# Tuning a nanobody against a RelE/StbE toxin

The target is a RelE/StbE family addiction module toxin from Bacteroidota. Its binding site spans strands, helices and loops, mixing hydrophobic and charged side chains.

Target: MNSFEEEEIIFDVVATVAFKKDKKRYSKSSKKIEKVSVIDILQRKGVEGIPNEMKPHYLKGQYKDCLVCHIEGDFLIIWIQDNEEKVIYLMRLGSHSELFK

Starting nanobody: QVQLVETGGGLVQPGGSLRLSCTASGFTFDDAAMRWVRQAPGKGLEWLSGIGVFSDYATYADSVKGRFTISRDNAKNTLYLQMNSLQPDDTAVYFCAARYLPEDGGNPRESSKVYWGQGTQVTVSS

Co-folded model of the target and the binder:
């Protein structure tokens, strides 16, 4: 195991219908969405590239096997990460109350 | 049915340029993550470049960074690879690949598929 080796891990990033609807809802918001960093980070490094202050972690219950982080405040992105197939499935985007009803 | 068709390969002198195209059909192109991969004679597959579903995120292997440019034109269902400063060790079959998630509502891991084109030969020789 080589934890110090700098290796760029490249993921395919795809989106579910639910994510596309969530994203469309937020495209009209005056709220600033980090347009480059989170999706680019996921593509390059997956969850290991997400800063700790964004609180990346696994979910339970309805989002079993999903990861989440805080883009900012109560603005969340939920995804599935498949390390074997090197793919990120973007699942949901939104506030805690919108995503955990 | 999903199809990916690469064109634009050929014979070019060292230092030359080529532009590869990959035309897609049978899926919603805008929703696919796209890649270019090559296979040199007697070697394994080498990932070159990728571009995700939200088109501003292009990545490159170190071996081609600065020389190759990936782009997509969603209106034409076409992925491009502009290759400059080609050298003999760029000789390979070049493939495009797409990962697409069908809208059937199944488990994303079970329904996600990677589709490959047939490849186009690029030969860099004097």
């Amino acid at each position: 195991m080589n934890s110090f080796e700098e290796e760029e891990i490249i993921f395919d990033v795809v989106a579910t219908v639910a994510f596309k609807k969530d994203k469309k809802r937020y495209s009209k918001s005056s709220k600033k969405i980090e347009k480059v960093s989170v999706i680019d980070i996921l593509q390059r490094k997956g969850v290991e590239g997400i800063p700790n202050e964004m609180k990346p972690h696994y979910l339970k219950g309805q989002y079993k096997d999903c990861l989440v982080c805080h883009i900012e405040g109560d603005f969340l992105i939920i995804w599935i990460q498949d390390n074997e197939e090197k793919v990120i499935y973007l699942m949901r985007l939104g506030s805690h109350s919108e995503l955990f009803k | 049915q999903v199809q990916l068709v690469e064109t634009g390969g050929g014979l070019v002198q060292p230092g030359g340029s080529l532009r590869l195209s990959c035309t897609a059909s049978g899926f919603t192109f805008d929703d696919a993550a796209m890649r270019w991969v090559r296979q040199a004679p007697g070697k394994g597959l080498e990932w070159l470049s990728g571009i995700g579903v939200f088109s501003d995120y292009a990545t490159y292997a170190d071996s081609v960074k600065g020389r190759f440019t990936i782009s997509r034109d969603n209106a034409k269902n076409t992925l491009y690879l502009q290759m400059n400063s080609l050298q003999p060790d760029d000789t390979a079959v070049y493939f495009c690949a797409a990962r697409y998630l069908p809208e059937d509502g199944g488990n994303p891991r079970e329904s996600s598929k990677v589709y490959w084109g047939q490849g186009t030969q690029v030969t860099v020789s004097s």

All structures and outcomes here are computed predictions, untested by experiment. Numbering runs sequentially along each chain, not by an antibody scheme. Substitutions are in the nanobody, and target residues are labelled as such.

## 1. A58K+N107G+S112R

In CDR3, S112 hydrogen-bonds to target Y89, while A58 (CDR2) and N107 (CDR3) lack steady contacts. What does A58K+N107G+S112R do?

Prediction: Predicted binding is weaker. R112 forms a salt bridge with target D82, but it and nanobody R109 lose contact with target Y89, which may outweigh the gain.

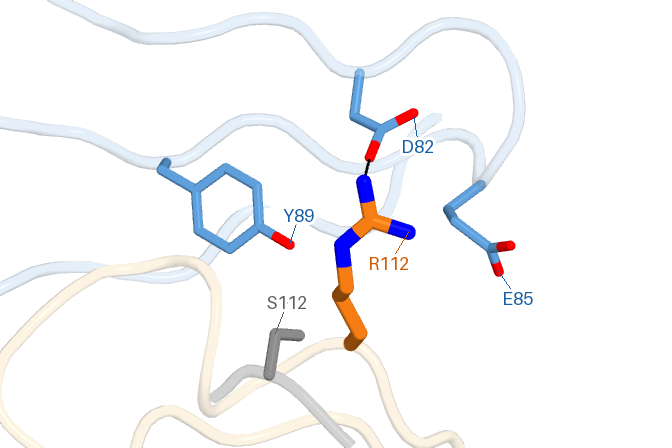
S112R near target D82, E85 and Y89, with the old side chain gray, the new orange and target residues blue. The close-ups each come from a single predicted structure, whose polar contacts are dashed; the text goes by what most predictions agree on, which may be fewer bonds.

## 2. V53T

V53 in CDR2 rests against target V13 and V14. Does V53T matter?

Prediction: Predicted binding is about the same, so the starting design stays. Threonine, shaped like valine, trades packing on target V13 for a hydrogen bond to its backbone, apparently an even exchange.

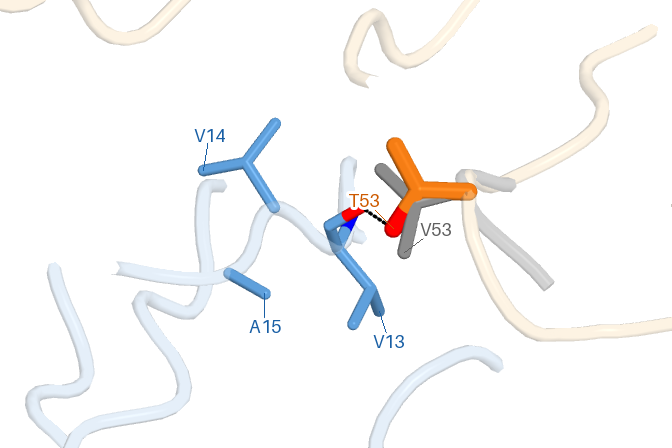
V53T beside target V13, V14 and A15.

## 3. D31Y+F54V+R99N

D31 (CDR1) pairs with target K20, R99 (CDR3) with target D12, and F54 (CDR2) nestles among target F19, K23, I39 and L90. How does D31Y+F54V+R99N fare?

Prediction: This candidate is predicted to destabilize the complex. Its placement is uncertain, though removing charged partners plausibly contributes.

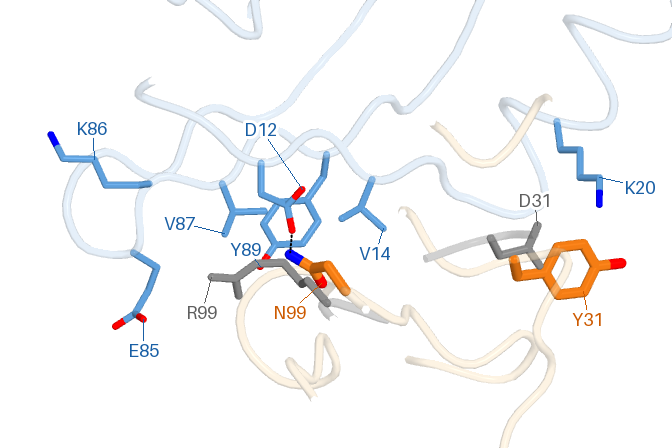
R99N and D31Y with target D12, K20 and E85.

## 4. F54V

What does F54V alone do at that largely hydrophobic patch?

Prediction: Little changes in predicted binding, and F54 stays. Valine reaches only target I39, suggesting that the ring is dispensable.

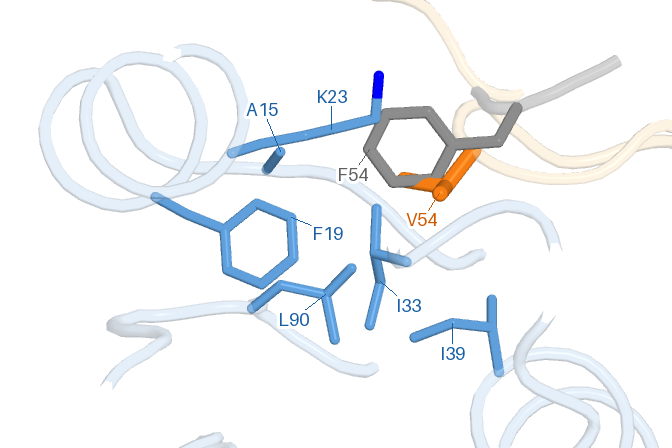
F54V among target F19, K23, I39 and L90.

## 5. R35K+F54L+R99Y

R35 (CDR1) and R99 both pair with target D12, while F54 occupies the hydrophobic patch. What follows from R35K+F54L+R99Y?

Prediction: Weaker binding is predicted, with no reliable placement. Disturbed charge pairing around target D12 is a possible cause.

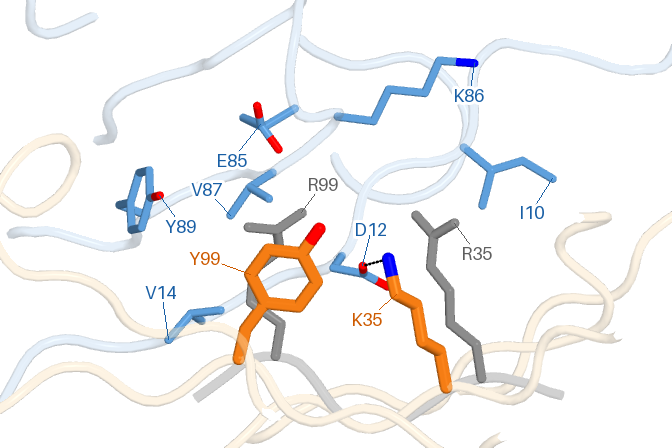
R99Y and R35K near target D12, V14 and E85.

## 6. Y100F

Y100 in CDR3 has no steady target contact. What happens when Y100F removes its hydroxyl?

Prediction: The substitution is predicted to stabilize the complex, giving the best design so far. F100 only grazes target V14, so contacts do not explain the gain.

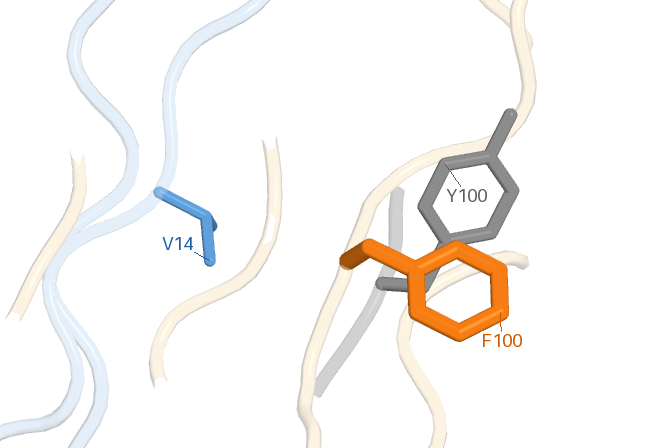
Y100F beside target V14.

## 7. V53T+Y57G+P102V

In CDR2, V53 now brushes target V13 and Y57 leans on target D40; P102 in CDR3 lacks a steady partner. How does V53T+Y57G+P102V compare?

Prediction: Predicted binding is stronger, and all three carry forward. The nanobody's A58 backbone gains a hydrogen bond to target R44, and its R99 pairs with target E85. Glycine may let CDR2 settle closer, though its effect is not isolated.

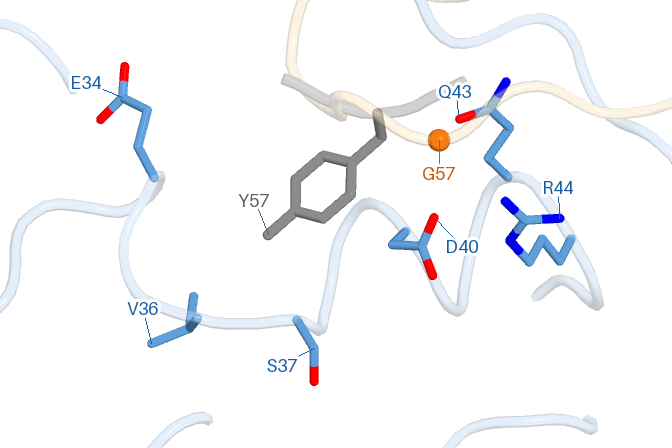
Y57G near target D40, Q43 and R44.

## 8. A58K+N107G+S112R

A58 now bonds to target R44, N107 remains free, and S112 still holds target Y89. What does A58K+N107G+S112R do here?

Prediction: It is predicted to destabilize the complex greatly. The nanobody shifts, and R112 leaves target Y89 for target E85, which loses its bridge to nanobody R99. K58 keeps the backbone bond, so the bulk at 112 seems the likelier cause.

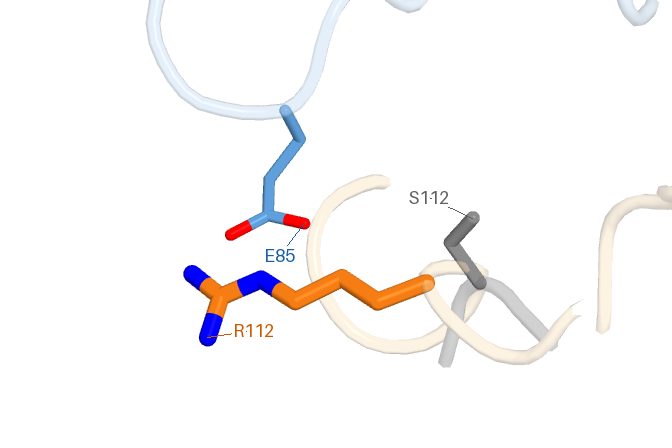
S112R near target E85, with the old nanobody laid onto the new pose.

## 9. G50Y+R99M

G50 in CDR2 skims target Q43, and R99 bridges to target D12 and E85. What comes of G50Y+R99M?

Prediction: Predicted binding is far weaker, and the geometry is uncertain. Methionine cannot form salt bridges, and tyrosine may crowd the interface.

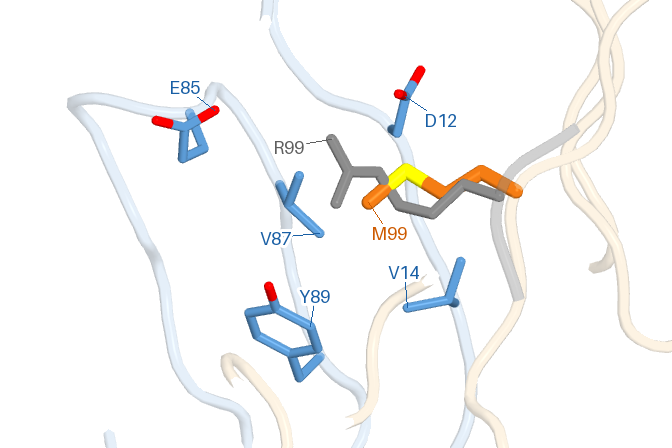
R99M with target D12, V14, E85 and V87.

## 10. F54I+N107D

F54 contacts target A15, K23, I39 and L90, while N107 has no steady partner. What is expected of F54I+N107D?

Prediction: Stronger binding is predicted, and both are kept. I54 retains those contacts, D107 brushes target I80, and nanobody R109 switches from target D82 to D65. Either a better hydrophobic fit or an adjusted CDR3 could be responsible.

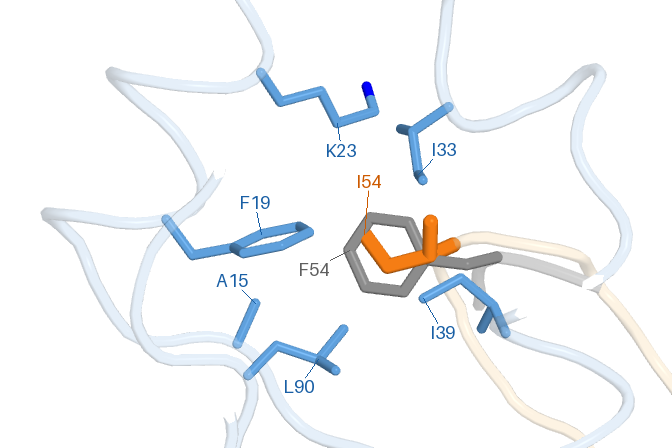
F54I among target A15, K23, I39 and L90.

## 11. G52Y

G52 in CDR2 lightly touches target Q43. What does G52Y change?

Prediction: Predicted binding is weaker. Tyrosine lies against target I39, D40 and Q43 and hydrogen-bonds to that aspartate, but nanobody S55, G57 and A58 lose their hydrogen bonds to the same helix. The ring probably props the loop away.

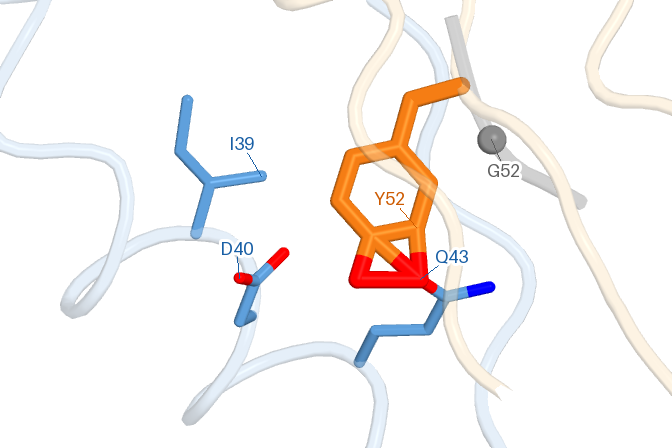
G52Y against target I39, D40 and Q43.

## 12. D31E+R99V+R109G

D31, R99 and R109 pair with target K20, D12 and D65, respectively. How does D31E+R99V+R109G fare?

Prediction: The candidate is predicted to destabilize the complex severely, leaving no dependable pose. Glutamate preserves the negative charge, so the missing arginines are likelier causes.

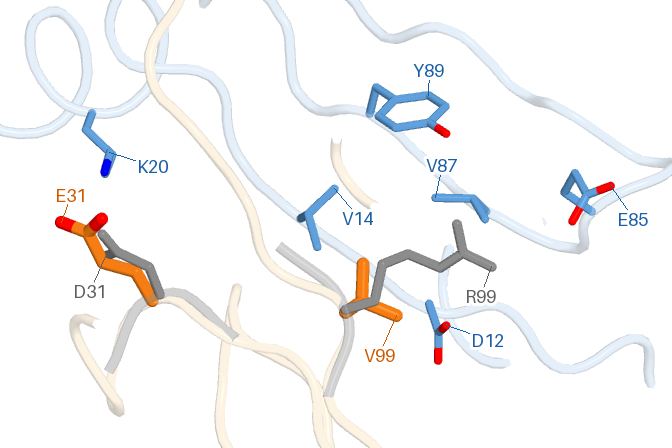
R99V and D31E near target D12 and K20, with the variant laid onto the earlier pose.

## 13. I54N

I54 sits among target A15, K23, I39 and L90. What does the polar substitution I54N do?

Prediction: Predicted binding is essentially unchanged, and I54 stays. Asparagine makes only glancing contacts, again suggesting that tight packing here is optional.

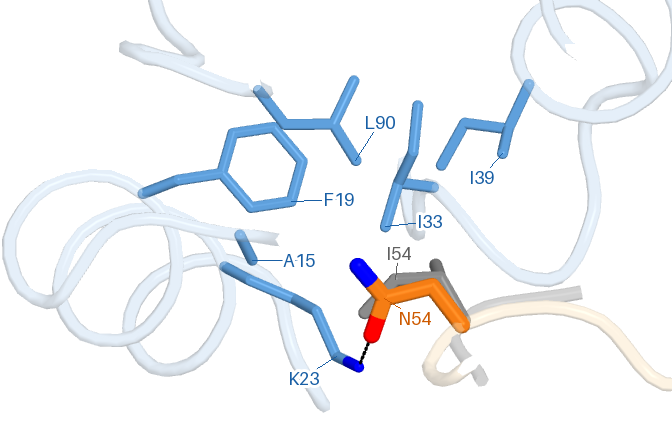
I54N among target A15, F19, K23 and L90.

## 14. R99V

R99 pairs with target D12 and lies along target V14 and V87. What about R99V alone?

Prediction: Far weaker binding is predicted. Valine keeps the packing but loses the salt bridge, and CDR2's backbone bonds to target Q43 and R44 vanish too. Arginine's charge and reach appear to anchor the wider interface.

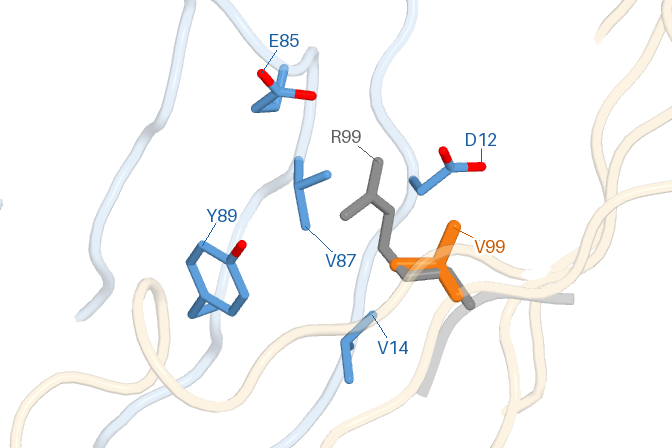
R99V beside target D12, V14 and V87.

## 15. D30S+A58T+G106P

D30 (CDR1) and G106 (CDR3) lack steady contacts, while A58's backbone bonds to target R44. What results from D30S+A58T+G106P?

Prediction: Together they are predicted to stabilize the complex, and they carry forward. T58 keeps the bond, P106 grazes target M91, and nanobody T53 gains a backbone-to-backbone hydrogen bond with target V13. Proline might stiffen CDR3, but no single substitution can be credited.

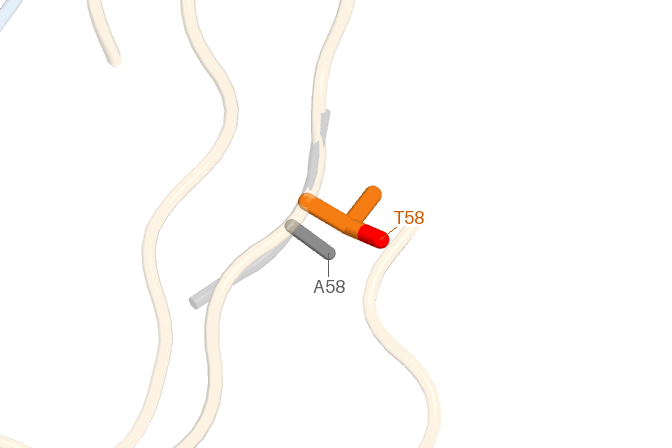
A58T, with no target residue close enough to draw.

## 16. G57Y+D107G

G57's backbone bonds to target Q43, and D107 brushes target I80. How does G57Y+D107G compare with the best design so far?

Prediction: Predicted binding is weaker. Y57 keeps the bond and adds packing on target D40, Q43 and R44, but nanobody T53 loses its backbone pairing and I54 some packing. The ring may displace CDR2, though D107G could contribute.

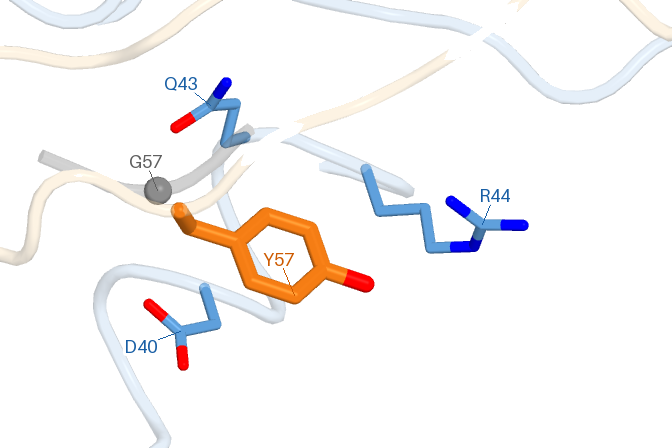
G57Y against target D40, Q43 and R44.

## 17. T53L+T59H+S112F

T53 bonds to target V13 and S112 to target Y89, while T59 (CDR2) contacts target I10, Q43 and R44. What does T53L+T59H+S112F do?

Prediction: It is predicted to destabilize the complex greatly. H59 hydrogen-bonds to target Q43, but L53 and F112 trade hydrogen bonds for packing around target V14, and nanobody I54 loses contacts. The larger side chains probably fit poorly.

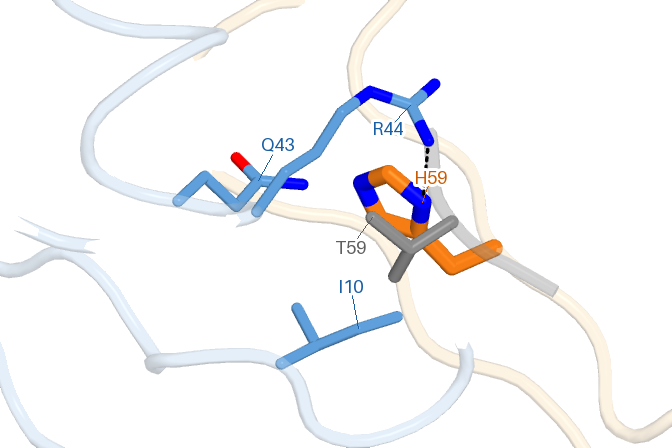
T59H near target I10, Q43 and R44.

## What this target wants

Candidate 15 is best overall, with far stronger predicted binding than the start. It carries D30S+V53T+F54I+Y57G+A58T+Y100F+P102V+G106P+N107D.

Final design: QVQLVETGGGLVQPGGSLRLSCTASGFTFSDAAMRWVRQAPGKGLEWLSGIGTISDGTTYADSVKGRFTISRDNAKNTLYLQMNSLQPDDTAVYFCAARFLVEDGPDPRESSKVYWGQGTQVTVSS

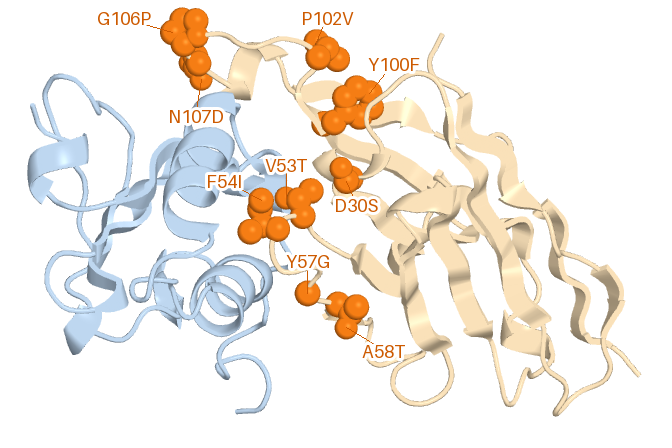
The final complex, with the target pale blue, the nanobody pale orange and changed side chains as orange spheres.

The predictions most clearly favor arginine at nanobody position 99, facing target D12 and E85. The nanobody's R35, D31 and R109 add salt bridges to target D12, K20 and D65, respectively, though none is tested alone.

They also favor a compact CDR2, with glycine at 52 and 57, whose backbone can hydrogen-bond to target V13, Q43 and R44. Isoleucine suits position 54, which tolerates smaller or polar residues. In CDR3, L101 and P108 cover target Y89, and a small hydrogen-bonding serine appears to suit 112.

The predictions argue against removing R99 or adding bulk at 52, and probably at 57 and 112: new side-chain contacts there come with losses elsewhere.